User: The surface this antibody Fv covers on DNA-directed RNA polymerase subunit Rpo4 is mostly helical, mixing charged and hydrophobic side chains.

Target: MENQDVTEKRLTLPQVKNVLEAIGEENLDQFQRRTLDYVKKFSKLDAKVAEELLEKLEKEFDLEEAEAVQVVNCMPETVDELRVFLASGRKIVETAKLEAIIALLDDSRVVK

Starting design: VH: EVQLVESGGGLVKPGGSLRLSCAASGFIVSYYSMHWVRQTPEKRLEWVATIKAVGDKTYFPDSVKGRFTISRDNAKNSLYLQMNSLRAEDTAVYYCARPIFGLSYNKSTGRDVWGQGTTVTVSS VL: DIVMTQTPLSLSVTPGQPASISCKSSQRLQHSRGNDDLNWYLQKPGQSPQLLIYYASRRASGVPDRFSGSGSGTDFTLKISRVEAEDVGVYYCMQDVEYPYTFGGGTKVEIK

Predicted starting complex, target first:
């Protein structure tokens, strides 16, 4: 989330979640509620799982650091959504590779 | 059912060559990094080759670099290890392996897969 | 090359008793993403190796919860809370943080 205050402070996604929850859901405006919904969806992963996922994306699929972070921050659910995050078509990315990445992300969403 | 089956092992003289094959079933081999790992007669495990899922980049330890090559045939869903200039110390059981893919919610992707191994003996 | 040293070389364990295996590396196994890239394998008699633990402490799918991994940096431990007959075999630690990937020398576990 972009800077929310006049200060230069940047909040991590867990910090943003804590701030918005402290206000109370019934007190949030529409933008704040959508932000909270986004952060809740992403925070389904704990920090340790997120770091494991980032390593896998970089090591196994050769994603650049920035690409891996965007993928983990957004957790795309489809090949089409995932394709948005890869280097604007500078790479030829096989559908099979994108499917494998989505399978990895799906595994991280289901913790039983 | 996810399975790897190695073949192509045998007895060969020093300086000779062998090509090992690894047929995969139950998964698409090109989606994954794949490894060859050997087990010496002393029961030590040694990594000998990796081919990555992306761009088919390959990696080898110095002990085999320049002598071994690893490749894949997507049409046959198979992995290969070409071994040239074989030495006595290359004698081992050779396994192909798919490493654990990730935090899988099912048994086929949340674990590694190894073949049964194929034996290579390099002897005069 | 990262040297992986396992102790003990062998264990003879009464069924139902705990077992503990140490693996020490010559360098830290922490990836730039913060994970410890330390794996534990079991090779049962007449079988291929199989993964038990990855990222030092994560159990692979289907691995019983009597197996646990711990440690960080250069010192790692595999514990079996109650050894069963099916746990017999040779246990190997392995690092995949940097090439060349390397294994420990193995620890043979037998039932007494």
């Amino acid at each position: 989330m972009e800077n929310q205050d006049v200060t230069e402070k940047r909040l991590t996604l867990p910090q943003v979640k804590n701030v918005l929850e402290a206000i109370g859901e019934e007190n949030l405006d529409q933008f704040q509620r959508r932000t909270l919904d986004y952060v809740k969806k992403f925070s389904k992963l704990d920090a340790k799982v997120a770091e494991e996922l980032l390593e896998k994306l970089e090591k196994e699929f050769d994603l650049e650091e920035a690409e891996a972070v965007q993928v983990v921050n957004c957790m795309p659910e489809t090949v089409d959504e995932l394709r948005v995050f890869l280097a604007s078509g500078r790479k030829i990315v096989e559908t099979a590779k994108l499917e494998a990445i989505i399978a990895l992300l799906d595994d991280s969403r289901v913790v039983k | 059912e996810v399975q790897l089956v190695e073949s192509g092992g045998g007895l060969v003289k020093p300086g000779g060559s062998l090509r090992l094959s690894c047929a995969a079933s139950g998964f698409i081999v090109s989606y994954y990094s794949m490894h060859w790992v050997r087990q010496t007669p002393e029961k030590r495990l040694e990594w000998v080759a990796t081919i990555k899922a992306v761009g088919d980049k390959t990696y080898f330890p110095d002990s085999v670099k320049g002598r071994f090559t690893i490749s894949r045939d997507n049409a046959k869903n198979s992995l290969y290890l070409q071994m040239n200039s074989l030495r006595a110390e290359d004698t081992a059981v050779y396994y192909c392996a798919r490493p654990i893919f990730g935090l899988s919610y099912n048994k086929s992707t949340g674990r590694d897969v190894w073949g049964q191994g194929t034996t290579v003996t390099v002897s005069s | 090359d990262i040297v992986m040293t396992q102790t003990p070389l062998s264990l003879s364990v009464t069924p139902g008793q705990p077992a503990s295996i140490s693996c020490k590396s010559s360098q830290r196994l922490q990836h730039s993403r913060g994970n410890d890239d330390l794996n534990w394998y079991l090779q049962k008699p007449g079988q291929s190796p199989q993964l038990l633990i990855y990222y030092a402490s994560r159990r692979a799918s289907g691995v019983p919860d009597r197996f646990s991994g711990s440690g960080s940096g250069t010192d790692f431990t595999l514990k079996i809370s109650r050894v069963e007959a099916e746990d017999v075999g040779v246990y190997y630690c392995m690092q995949d943080v940097e090439y060349p990937y390397t294994f420990g020398g193995g620890t043979k576990v037998e039932i007494k």

How should I read the outcomes?

Reply: All structures and outcomes here are computed predictions, not measurements. Each round is compared with the working design, the best so far. Numbering is sequential along each chain.

User: What does heavy-chain p.Gly102Pro / light-chain p.Asp37Leu do?

Reply: It brings a large predicted loss. Leucine cannot keep light-chain Asp37's salt bridge to target Lys59, and proline may distort CDR-H3. The variant cannot be placed reliably, so both explanations are inferences.

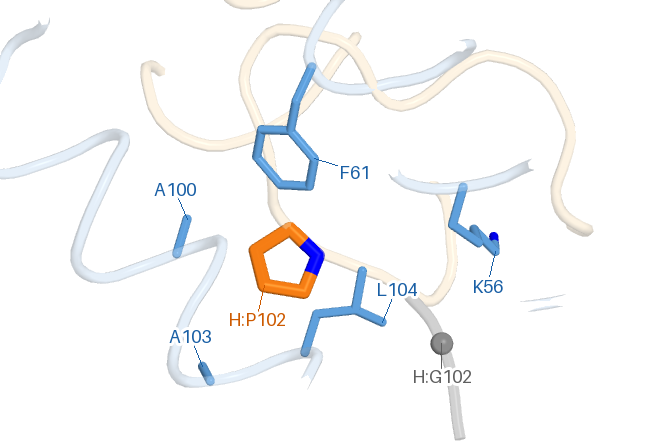
Heavy-chain p.Gly102Pro overlaid on the earlier pose, with the old residue gray, the new orange, and target residues including Lys56 and Phe61 blue. In every panel, a dashed line is a polar contact in that particular model; the text counts only contacts that most of the models share.

User: And heavy-chain p.Tyr31His / light-chain p.His31Ser?

Reply: The prediction is about level, so neither is kept. Heavy-chain His31 still touches target Ala100 but lacks tyrosine's hydrogen bond to Glu99, while light-chain Ser31 lets go of target Glu55. Those lost contacts seem dispensable.

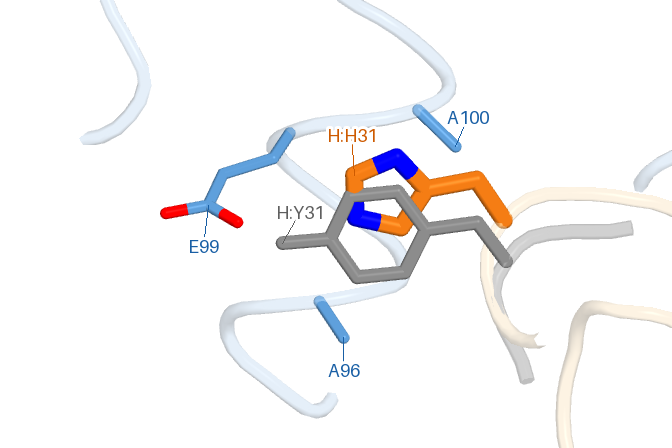
Heavy-chain p.Tyr31His beside target Ala96, Glu99 and Ala100.

User: What about heavy-chain p.Tyr31Asp/p.Val54Ile?

Reply: It comes out behind in the prediction, with no dependable pose. Aspartate may repel target Glu99, tyrosine's former partner, or isoleucine may crowd the spot where valine meets target Phe61 and Lys97.

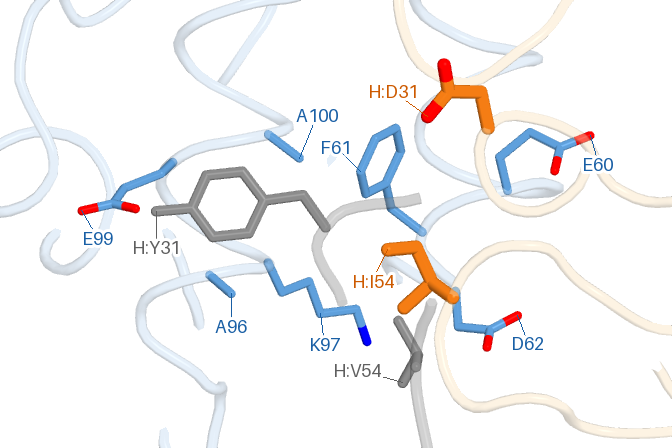
Heavy-chain p.Tyr31Asp/p.Val54Ile with target Phe61, Lys97, Glu99 and Ala100.

User: How does heavy-chain p.Phe101Arg/p.Ser104His fare?

Reply: It gives a predicted gain, and both mutations enter the working design. In CDR-H3, arginine gives up phenylalanine's packing against target Phe61 and Ala103, keeps the Leu104 contact and backbone hydrogen bond to Lys56, and adds a salt bridge to Asp107. Heavy-chain position 104 makes no stable contact before or after, so the charge pair is the likelier cause, though not isolated.

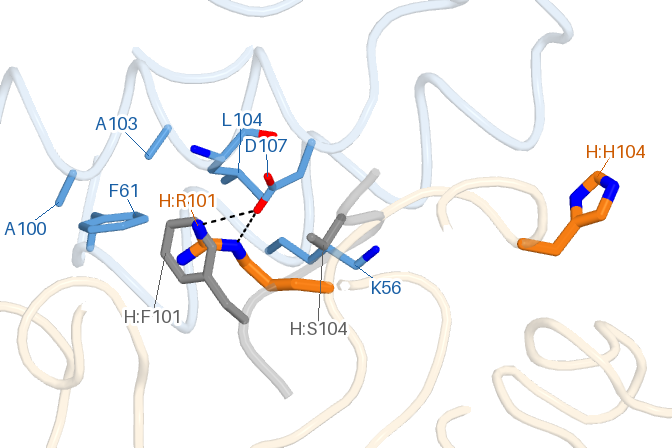
Heavy-chain p.Phe101Arg/p.Ser104His with target Lys56, Leu104 and Asp107.

User: What happens with heavy-chain p.Thr109His / light-chain p.Tyr55Gln?

Reply: A predicted loss. Histidine adds a hydrogen bond to target Asp107 and glutamine makes one to Glu55, but the tyrosine ring lying against target Glu52 and Glu55 is gone. That packing may matter more than the new bonds.

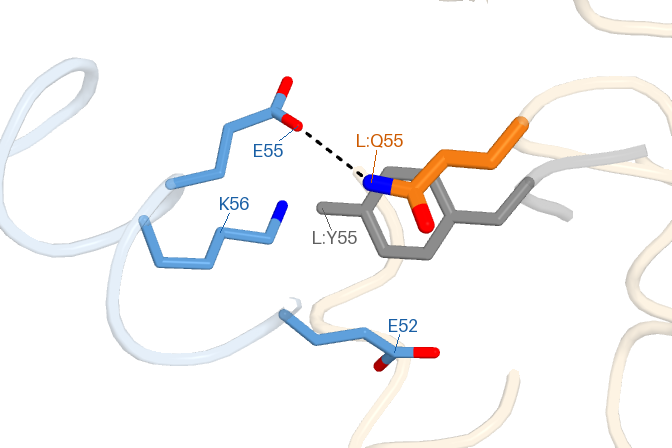
Light-chain p.Tyr55Gln near target Glu52, Glu55 and Lys56.

User: And heavy-chain p.Arg101Asn / light-chain p.Arg58Tyr?

Reply: This pair falls behind in the prediction. Asparagine keeps only a hydrogen bond to target Asp107, and tyrosine merely grazes target Lys48 and Glu52. Losing the arginines' salt bridges to Asp107 and Glu52 is a plausible cause.

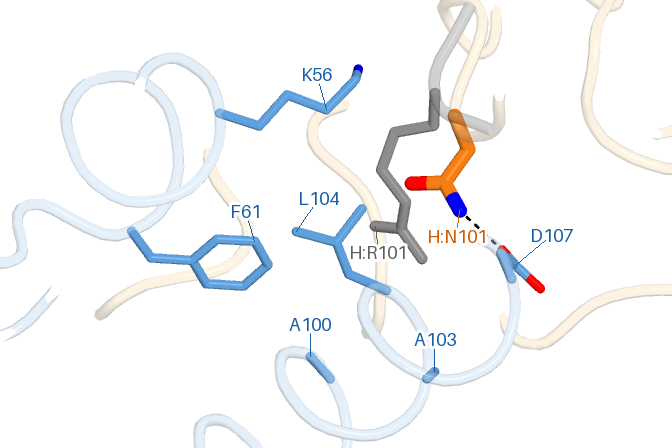
Heavy-chain p.Arg101Asn with target Lys56, Leu104 and Asp107.

User: What does heavy-chain p.Gly102Arg/p.Asn106Lys give?

Reply: The result is a predicted loss. Arginine reaches the backbone of target Asp107, which glycine hardly contacts, but lysine forfeits asparagine's hydrogen bond to that backbone. Extra positive charge nearby is apparently not enough.

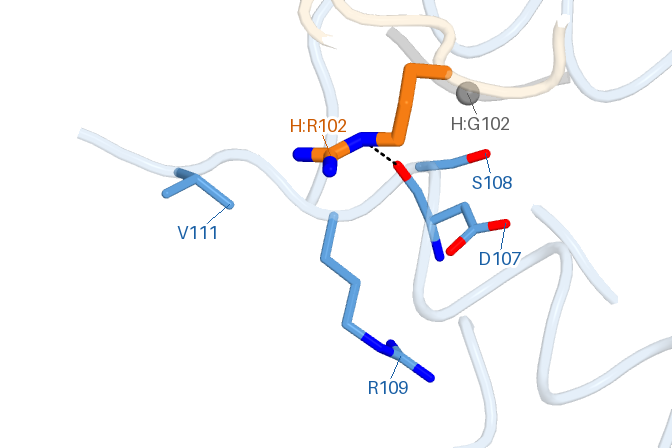
Heavy-chain p.Gly102Arg near target Asp107, Ser108 and Arg109.

User: How about heavy-chain p.Ala53Pro/p.Leu103Ile?

Reply: It comes out ahead in the prediction and becomes the working design. Proline in CDR-H2 extends alanine's contact with target Phe61 to Glu60. Where leucine touches target Val49 and Ser108, isoleucine rests against Lys48, Val49 and Glu52, its backbone bonding to Glu52. Light-chain Tyr54 also gains a hydrogen bond to target Glu52, and light-chain Arg58 a salt bridge to Glu51. Either mutation could be responsible.

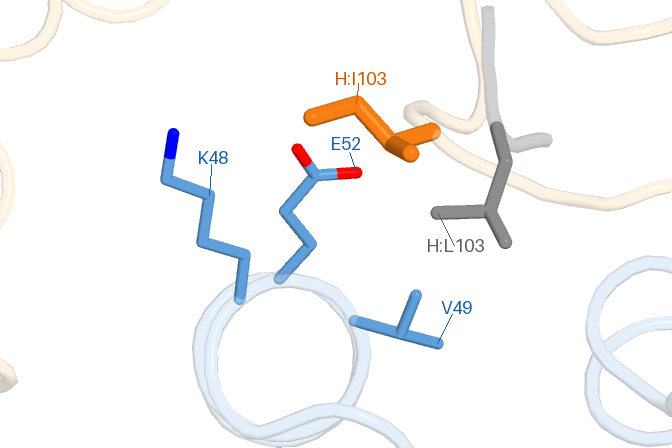
Heavy-chain p.Leu103Ile by target Lys48, Val49 and Glu52, with the old binder overlaid on the new pose.

User: And heavy-chain p.Tyr31Gln/p.Thr109Ile?

Reply: That lands far behind in the prediction. Tyrosine covers target Glu99, Ala100 and Ala103, and threonine touches Asp107, whereas neither replacement holds a contact. Releasing both points probably contributes.

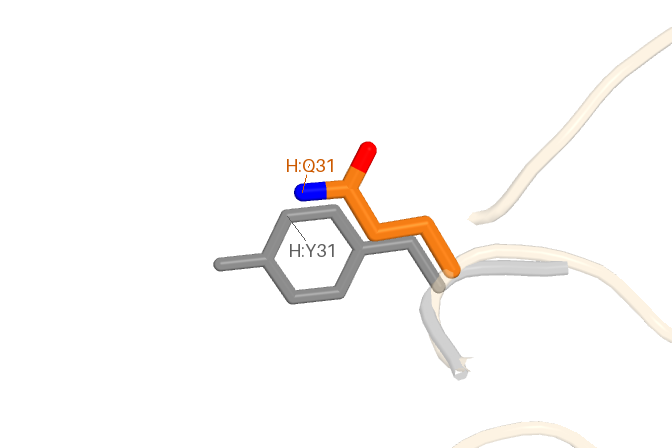
Heavy-chain p.Tyr31Gln, with the old binder overlaid on the new pose and no target residue near enough to draw.

User: What about heavy-chain p.Pro53Thr / light-chain p.Ser32Thr?

Reply: This round is a predicted loss. Heavy-chain Thr53 only brushes target Glu60 and Phe61, where proline sits closely. The light-chain serine has just a faint contact with target Glu58 to lose, so suspicion falls on removing proline.

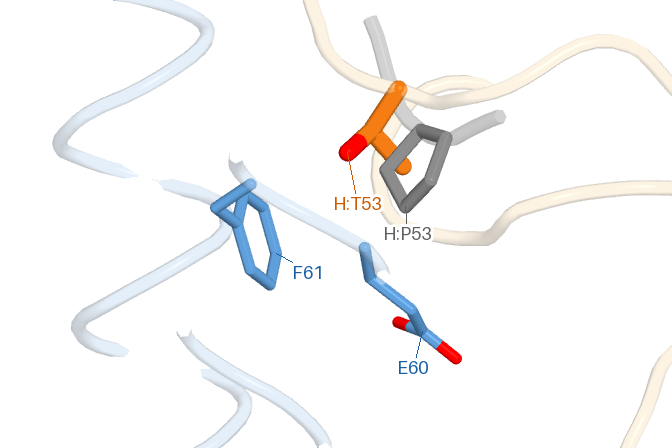
Heavy-chain p.Pro53Thr beside target Glu60 and Phe61.

User: How does heavy-chain p.Ile100Phe / light-chain p.Asn35Tyr do?

Reply: The prediction is essentially unchanged, and the working design stays. Heavy-chain position 100 bonds to target Lys56 through its backbone with either side chain. Light-chain Tyr35 trades a hydrogen bond to target Glu55 for bonding and packing with Glu51, while heavy-chain Arg101 loses its salt bridge. These shifts may cancel.

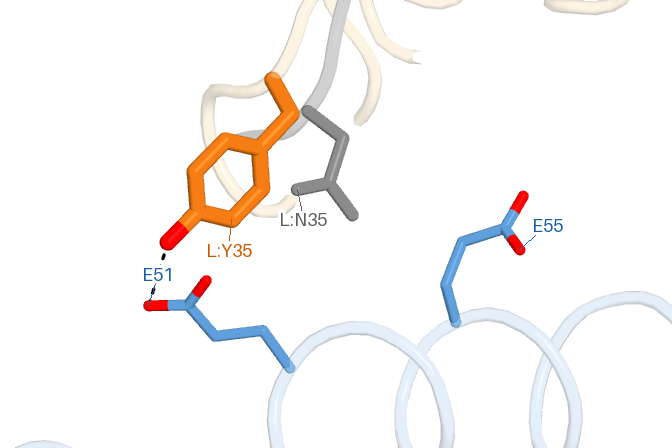
Light-chain p.Asn35Tyr with target Glu51 and Glu55.

User: And heavy-chain p.Tyr31His/p.Ile103Phe?

Reply: A predicted gain, with both carried forward. Phenylalanine gives up packing against target Lys48 and Glu52 but keeps the backbone bond and spans Val49, Leu53, Leu104, Asp107 and Ser108. Histidine retains target Ala100 and Ala103, dropping Glu99. Since histidine also appears in an earlier level round, the likelier source is the phenyl ring filling a partly hydrophobic patch.

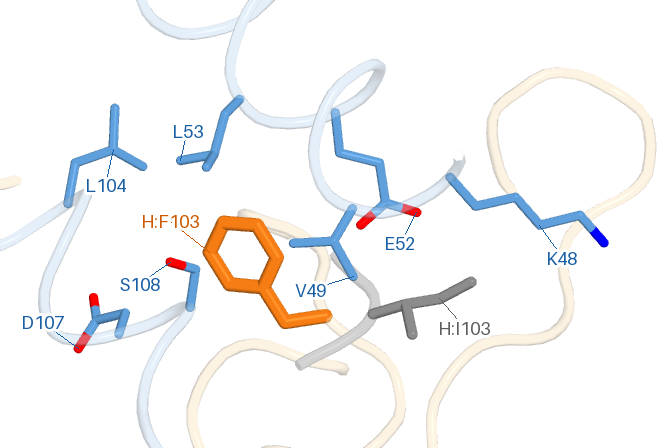
Heavy-chain p.Ile103Phe among target Val49, Leu53, Leu104 and Ser108.

User: What comes of light-chain p.Asp96Gln/p.Tyr101Arg?

Reply: It comes out behind in the prediction. Aspartate in CDR-L3 holds target Lys59 by a salt bridge and a backbone hydrogen bond, and glutamine keeps neither. Arginine loses tyrosine's faint contact with that lysine. Target Lys59 seems to prefer acidic neighbors.

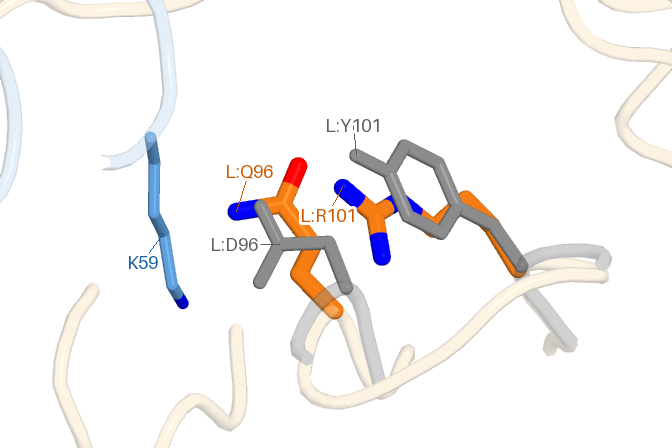
Light-chain p.Asp96Gln/p.Tyr101Arg around target Lys59.

User: What about heavy-chain p.Phe103Ala / light-chain p.Asp37Met?

Reply: The pair yields a predicted loss. Alanine is too small to cover phenylalanine's patch. Methionine removes a like-charge pairing with target Glu55, but also the salt bridge to Lys59. Either mutation could account for it.

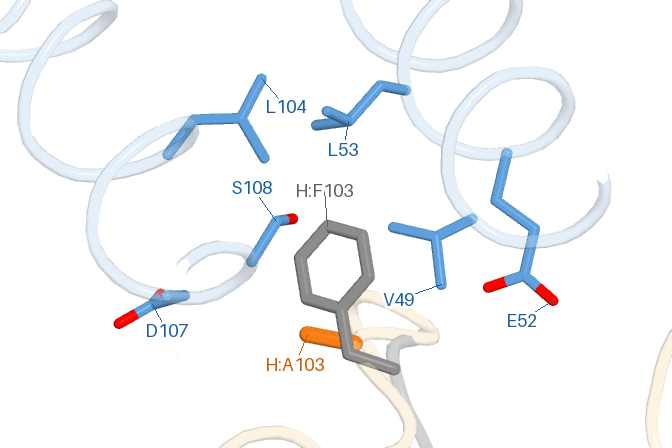
Heavy-chain p.Phe103Ala with target Val49, Leu53 and Leu104.

User: And heavy-chain p.Arg101Phe / light-chain p.Tyr55Phe?

Reply: The prediction puts it behind. Light-chain Phe55 preserves the ring's packing against target Glu52 and Glu55. Heavy-chain Phe101 still meets target Leu104 but cannot form the salt bridge to Asp107, the more probable cost.

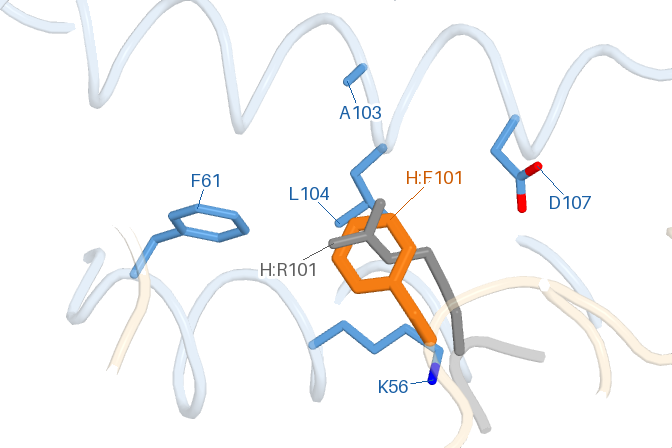
Heavy-chain p.Arg101Phe near target Lys56, Leu104 and Asp107.

User: Which design is best overall?

Reply: The one carrying heavy-chain p.Tyr31His/p.Ala53Pro/p.Phe101Arg/p.Leu103Phe/p.Ser104His, with its light chain unchanged. It comes out far ahead of the start in the prediction, with moderate confidence in the modelled interface.

Final design: VH: EVQLVESGGGLVKPGGSLRLSCAASGFIVSHYSMHWVRQTPEKRLEWVATIKPVGDKTYFPDSVKGRFTISRDNAKNSLYLQMNSLRAEDTAVYYCARPIRGFHYNKSTGRDVWGQGTTVTVSS VL: DIVMTQTPLSLSVTPGQPASISCKSSQRLQHSRGNDDLNWYLQKPGQSPQLLIYYASRRASGVPDRFSGSGSGTDFTLKISRVEAEDVGVYYCMQDVEYPYTFGGGTKVEIK

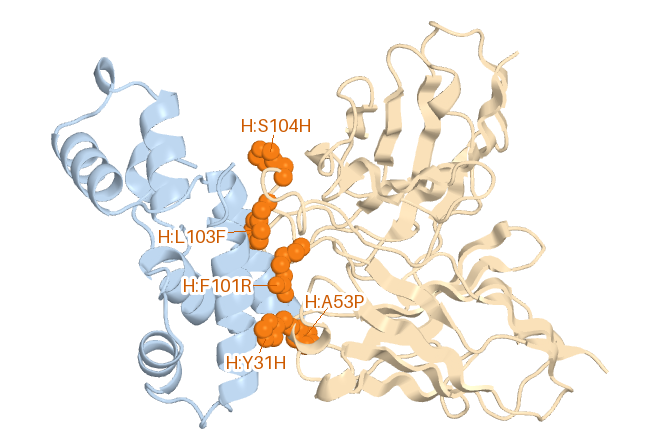
The whole final complex, with the target pale blue, the binder pale orange and side chains that differ from the start as orange spheres.

User: What does this target want from a binder?

Reply: The predictions favor hydrophobic packing surrounded by matched charges, though paired mutations leave individual contributions uncertain. On the heavy chain, that means an aromatic ring at 103 against target Val49, Leu53 and Leu104, arginine at 101 for target Asp107, proline at 53 beside target Phe61, and a ring at 31 over target Ala100. Heavy-chain Lys52 and Lys57 pair with target Asp62 but are never varied.

On the light chain, they favor aspartates at 37 and 96 for target Lys59, arginine at 58 for target Glu51 and Glu52, and an aromatic ring at 55 across target Glu52 and Glu55. They disfavor neutralizing those salt bridges, exchanging the packed rings for small or flexible polar side chains, and replacing heavy-chain Gly102 with proline or arginine.